Target, an SRPBCC family protein from Bacteroidota: MEINSEIIKPPYPVSIIMNYLSDINSLSRLIESHREEIDDNDLSSNINNINIEGNQITLDTDQGSIYVSLIDTASNKVTYKLNINNMKNLNEIIILFNSDPIANTLWLTINIDIPYVMGLMLKPKIKEFMNEINTRLSQSIE

Starting design, a 64-residue minibinder: MSRSESEDERDRRYIRRIFRDVFPEDFWDFIEDIIDVFRGEAGSEAAKARRRRRRRRRRARRRR

The site is a largely hydrophobic surface of the target, formed by helix residues such as Tyr20, Leu30, Leu43, Leu122 and Phe129 and strand residues such as Leu82 and Ile84. Charged groups, including Asp42, Lys125, Glu128, Glu132 and Arg136, border it. The binder lays its first helix along this surface, while its arginine-rich second helix faces the acidic border.

All structures and effects on binding here come from computational prediction, not laboratory measurement. Each candidate edits the current lead, which at first is the starting design.

## Candidate 1: E25Q+F27Q

In the binder's first helix, Glu25 grazes target His34, Ile38 and Asn41, and Phe27 rests on target Leu82. This candidate is predicted to underperform the current lead in binding. It has no reliable placement on the target. A polar amide facing leucine is a plausible cost, though the two edits are not separated.

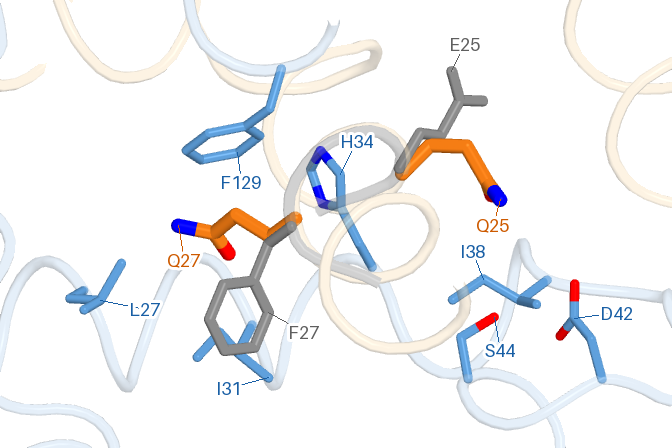
E25Q+F27Q near target Ile31, His34 and Phe129, with old side chains gray, new ones orange and target residues blue. Dashes in these pictures mark polar contacts in a single prediction; a bond that most other predictions lack is treated as absent in the text.

## Candidate 2: D33L+R53T

Binder Asp33 lies against target Lys125, close to the like charge of Glu128; Arg53, in the second helix, has no steady partner. The pair seems to leave predicted affinity lower. The bound arrangement becomes uncertain, perhaps because leucine cannot complement the lysine's charge.

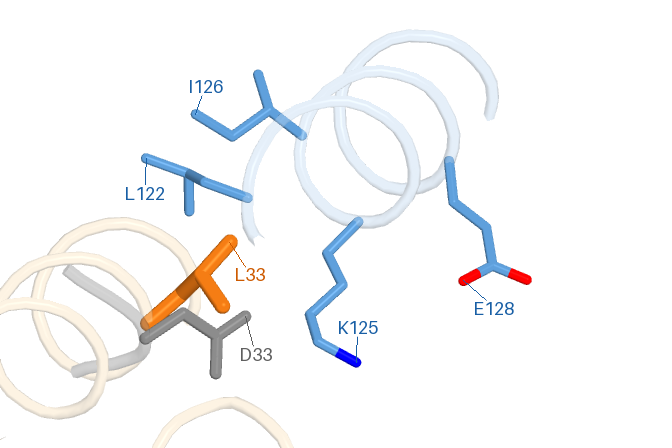
D33L beside target Leu122, Lys125 and Glu128.

## Candidate 3: D26K+I34R

Binder Asp26 meets target Phe129 and Glu132, while Ile34 sits against target Ile84 and Leu122. Judged against the current lead, these edits diminish predicted binding. No trustworthy pose emerges. Lysine might suit the nearby glutamate, but arginine among hydrophobic residues probably pays heavily for shedding its water.

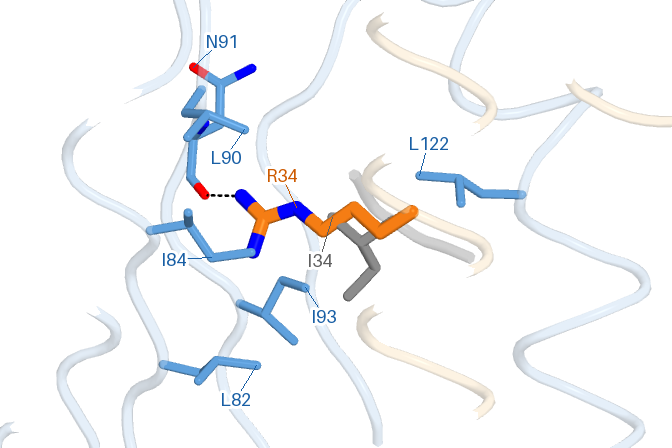
I34R among target Leu82, Ile84 and Leu122.

## Candidate 4: R50K

Arg50, in the binder's second helix, forms a salt bridge with target Asp42. The variant is predicted to associate about as readily as the current lead, which stays. Lys50 finds no lasting partner, so this bridge appears dispensable, as solvent-exposed ion pairs often are.

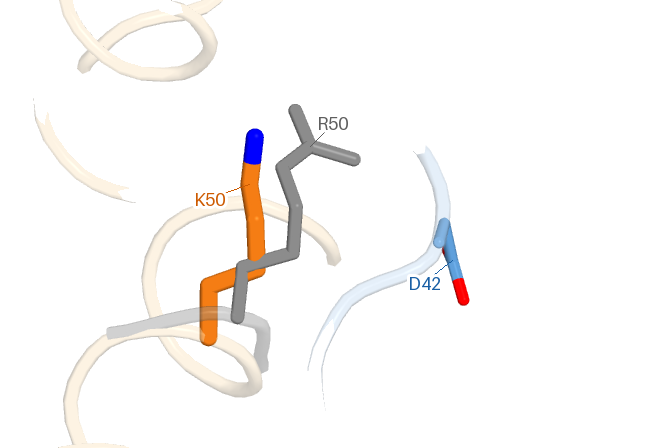
R50K beside target Asp42.

## Candidate 5: R10L+R54Y

Binder Arg10 leans on target Ile141, and Arg54 makes no consistent contact. In the model, this candidate binds less well than the current lead. Its position is unresolved, and the old contacts offer little explanation. Losing two positive charges near an acidic surface may matter.

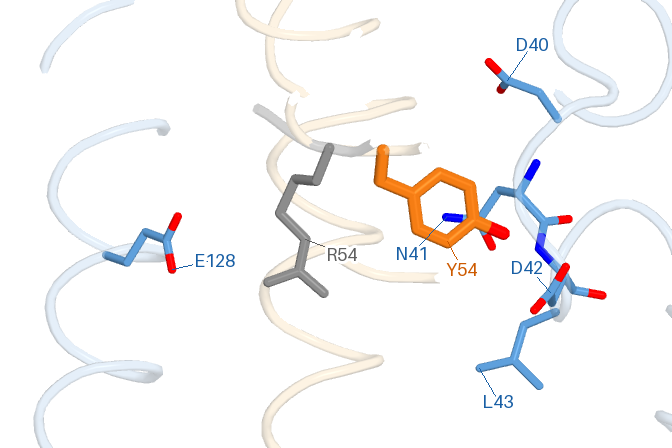
R54Y near target Asp40, Asp42 and Glu128, with the variant laid onto the earlier design's pose.

## Candidate 6: F19K+D33N

Binder Phe19 nestles among target Ile17, Tyr20, Leu21 and Leu30, and Asp33 adjoins target Lys125. Predicted affinity comes out lower. The model cannot place the binder with confidence. Putting a charge into that hydrophobic cluster is the likelier cause, although Asp33 also loses its charge, as in candidate 2.

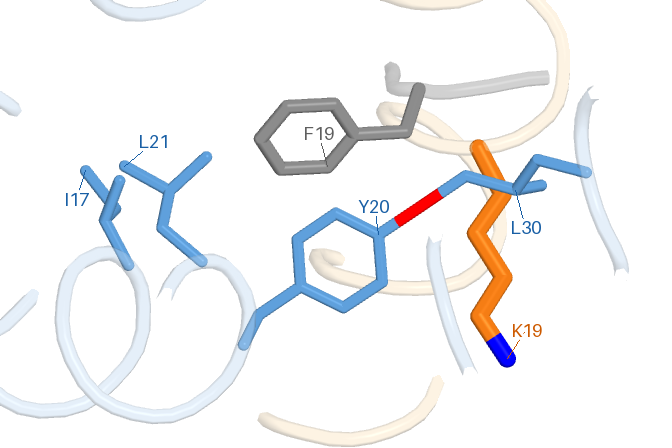
F19K among target Ile17, Tyr20, Leu21 and Leu30.

## Candidate 7: Y14W+F38A

Binder Tyr14 touches target Tyr12, Ser140 and Ile141 and hydrogen bonds to the Gln139 backbone. Binder Phe38 covers target Met87, Asn89, Leu90, Ile114 and Met118. Together the edits confer no clear change in predicted binding, and neither is kept.

Binder Trp14 lies on target Ser140 and Ile141, bonding to the Ser140 backbone, while Ala38 scarcely reaches the target. Either the phenylalanine matters less than its contacts suggest, or a gain offsets its loss.

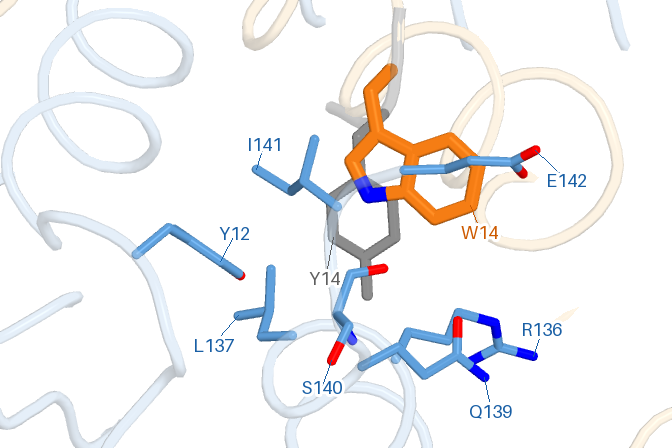
Y14W near target Tyr12, Gln139, Ser140 and Ile141.

## Candidate 8: E32D+I34Q

Binder Glu32 touches target Leu43 and hydrogen bonds to its backbone; Ile34 contacts target Ile84 and Leu122. The variant is predicted to associate far less readily than the current lead, and no dependable pose is found. Aspartate may be too short for the backbone bond, and glutamine, like arginine earlier, brings polarity to a hydrophobic patch.

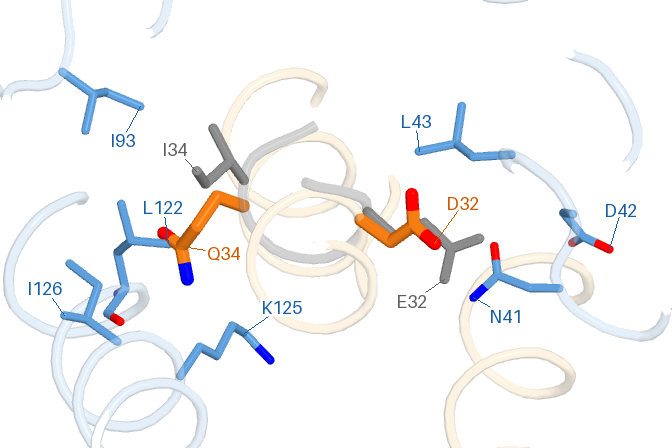
E32D+I34Q near target Leu43, Ile93 and Leu122, with the variant laid onto the earlier design's pose.

## Candidate 9: E25H+R53Y

Binder Glu25 only skims target His34, Ile38 and Asn41, and Arg53 lacks a stable contact. This candidate roughly matches the current lead in predicted binding and is not retained. Binder His25 brushes target Ile38, while Tyr53 touches and hydrogen bonds to target Asp40. Such peripheral contacts may add little because water competes for them.

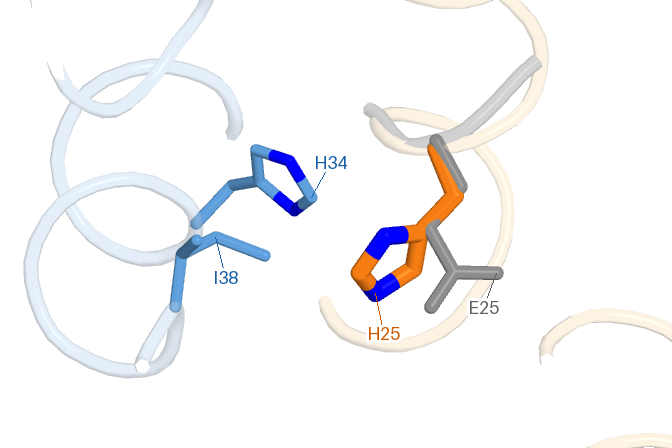
E25H beside target His34 and Ile38.

## Candidate 10: F27L+W28L

Binder Phe27 contacts target Leu82, and Trp28 spreads over target Leu43, Ser44, Ile47, Leu59 and Ile66. The pair appears to raise predicted affinity, and this candidate becomes the current lead.

Both leucines touch only lightly: binder Leu27 near target Ile95 and Phe129, and Leu28 near target Leu43 and its neighbours. Elsewhere, binder Phe23 gains target Phe97, and Arg12 gains target Ile16. Smaller hydrophobic side chains may let the whole helix seat better, though neither edit can be credited alone.

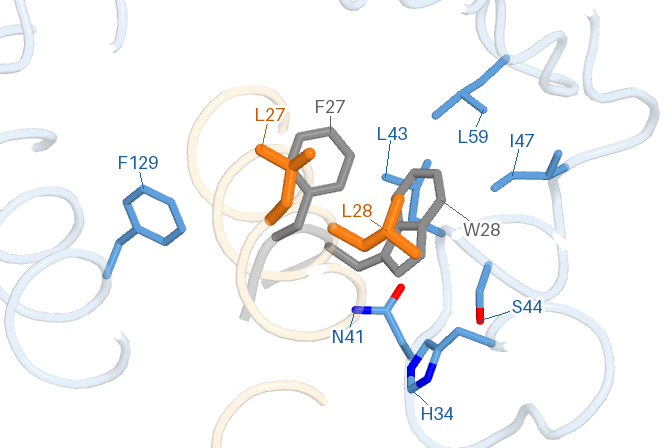
F27L+W28L near target Leu43, Ile47, Leu59 and Phe129.

## Candidate 11: D26E

Binder Asp26 now touches target Phe129, Glu132 and Ile133, despite sharing the glutamate's charge. Relative to the current lead, the edit improves predicted binding, so it is carried forward.

Glu26 keeps the same neighbours, while binder Leu27 and Phe30 gain contact with target Leu82. The extra methylene may give the carboxylate more freedom, and glutamate also favors helices more than aspartate does.

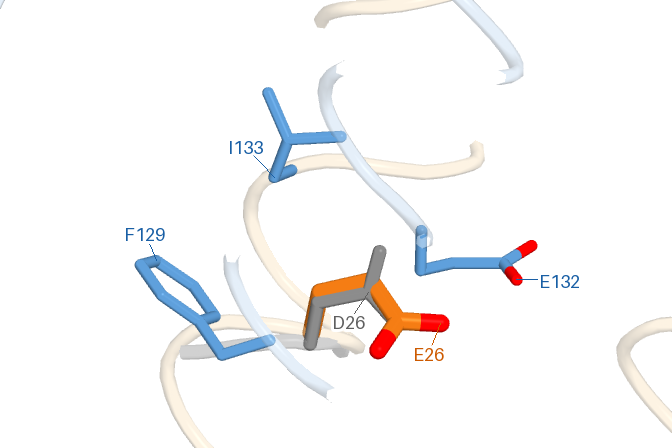
D26E beside target Phe129, Glu132 and Ile133.

## Candidate 12: F30I

Binder Phe30 reaches target Leu82, Ile95, Ile110, Ile126 and Phe129. The variant is expected to associate about as readily as the current lead, so phenylalanine stays. Ile30 loses the strand residues and lies against target Lys125, Ile126 and Phe129. Hydrophobic contact with that helix apparently suffices.

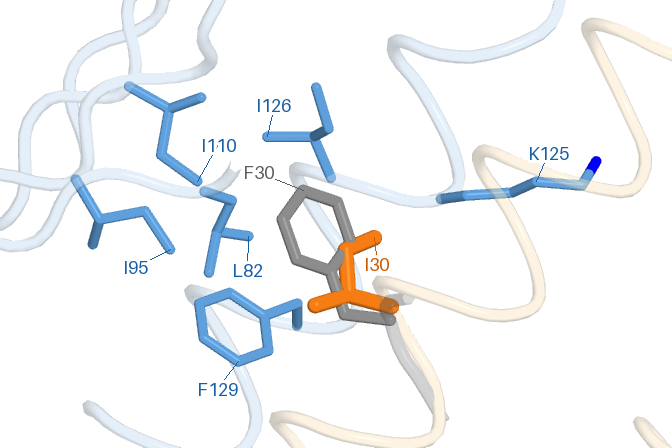
F30I among target Leu82, Ile110, Ile126 and Phe129.

## Candidate 13: V22E+D29T

Binder Val22 rests against target Arg136, and Asp29 has no regular partner. This candidate is predicted to underperform the current lead. Glu22 adds a salt bridge to target Arg136 and Thr29 remains unengaged, while binder Leu27 loses target Leu82. The bridge may not repay the disturbed packing, or threonine may weaken the helix.

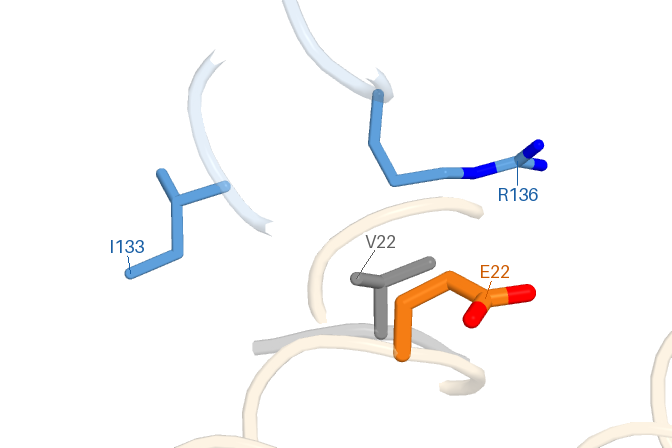
V22E beside target Ile133 and Arg136.

## Candidate 14: E25Q+A42V

Binder Glu25 now lies against target His34, and Ala42, in the connecting loop, grazes target Met121. Predicted affinity seems to stay where it was, and the current lead stands. Gln25 hydrogen bonds to target His34, and Val42 just reaches target Lys125. Tolerance of E25Q here points toward F27Q as the problem in candidate 1, though the background differs.

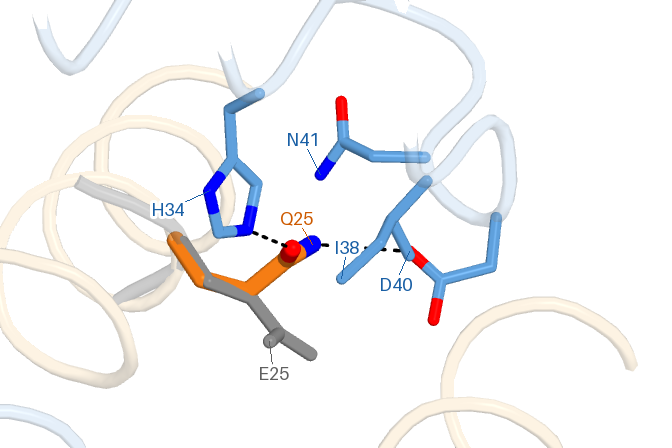
E25Q near target His34, Ile38 and Asn41.

## Candidate 15: Y14H+R16W

Binder Tyr14 contacts target Tyr12 and Ile141, now hydrogen bonding to the Arg136 backbone. Binder Arg16 touches and hydrogen bonds to target Tyr20. Against the current lead, the edits confer better predicted binding, and both are kept.

His14 retains target Tyr12 and Ile141 without the backbone bond, while Trp16 spans target Tyr20, Ser26 and Leu30. The broad indole plausibly buries more nonpolar surface, but its contribution is not isolated.

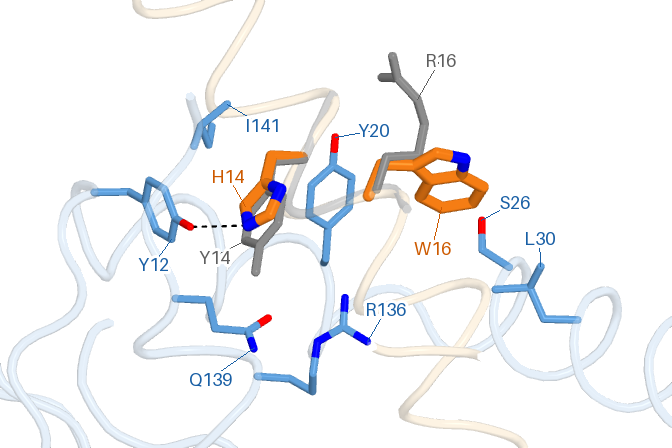
Y14H+R16W near target Tyr12, Tyr20, Leu30 and Ile141.

## Candidate 16: H14W

Binder His14 sits against target Tyr12 and Ile141. The variant is predicted to associate far less readily than the current lead. Trp14 reaches target Pro10, Tyr12, Ile16, Ile17 and Leu137, bonding to the Leu137 backbone, but the pose shifts and binder Arg12 loses target Ile16 and Tyr20. Tryptophan was tolerated in candidate 7, so its bulk probably conflicts with how this later design sits.

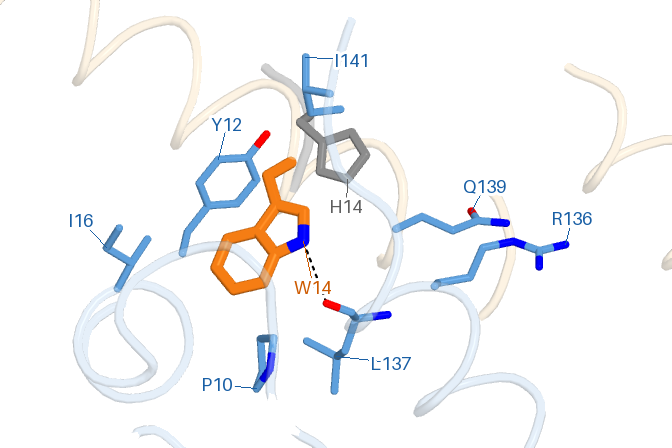
H14W near target Pro10, Tyr12, Ile16 and Leu137, with the old binder laid onto the new pose.

## Candidate 17: E25N

Binder Glu25 contacts target His34. This candidate falls short of the current lead in predicted binding. Asn25 keeps the contact and adds a hydrogen bond, while binder Arg61 loses its salt bridge to target Glu132. The local contacts do not explain the decline; since glutamine was tolerated, asparagine's poorer helix propensity may contribute.

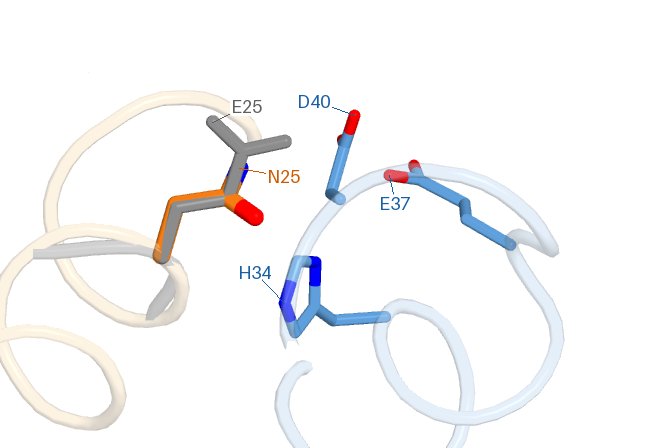
E25N near target His34, Glu37 and Asp40.

## The resulting design

The best design is candidate 15, which carries Y14H+R16W+D26E+F27L+W28L. It is predicted to bind far better than the start, with a confidently modelled interface.

Final sequence: MSRSESEDERDRRHIWRIFRDVFPEELLDFIEDIIDVFRGEAGSEAAKARRRRRRRRRRARRRR

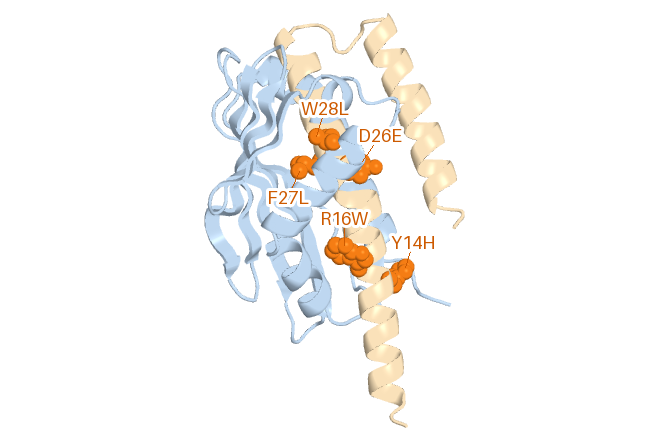
The whole final complex, with the target pale blue, the binder pale orange and side chains that differ from the start as orange spheres.

The predictions favor a continuous hydrophobic face on the binder's first helix. Binder Ile15, Trp16, Phe19 and Phe23 cover the region around target Tyr20, Leu21 and Leu30. Binder Leu27, Phe30, Ile31 and Ile34 meet the patch around target Leu82, Ile84 and Leu122. Moderate size serves well: leucines at binder positions 27 and 28 are favored together over aromatics, position 30 accepts isoleucine, and histidine at 14 is much preferred to tryptophan in the final setting.

At the border, the predictions favor glutamate over aspartate at binder position 26 and over asparagine at 25. They also support keeping binder Glu32 by the target Leu43 backbone and Asp33 by target Lys125, though these were changed only in pairs. Second-helix arginines pair with target Asp40, Asp42, Glu128 and Glu132, but at least the Asp42 bridge appears expendable.

Polar or charged side chains at binder positions 19, 27 and 34 are best avoided, since every pair of edits that includes one lowers predicted binding. An added hydrogen bond, salt bridge or larger ring is no assurance of a gain; the predictions favor side chains that let the whole hydrophobic face stay seated.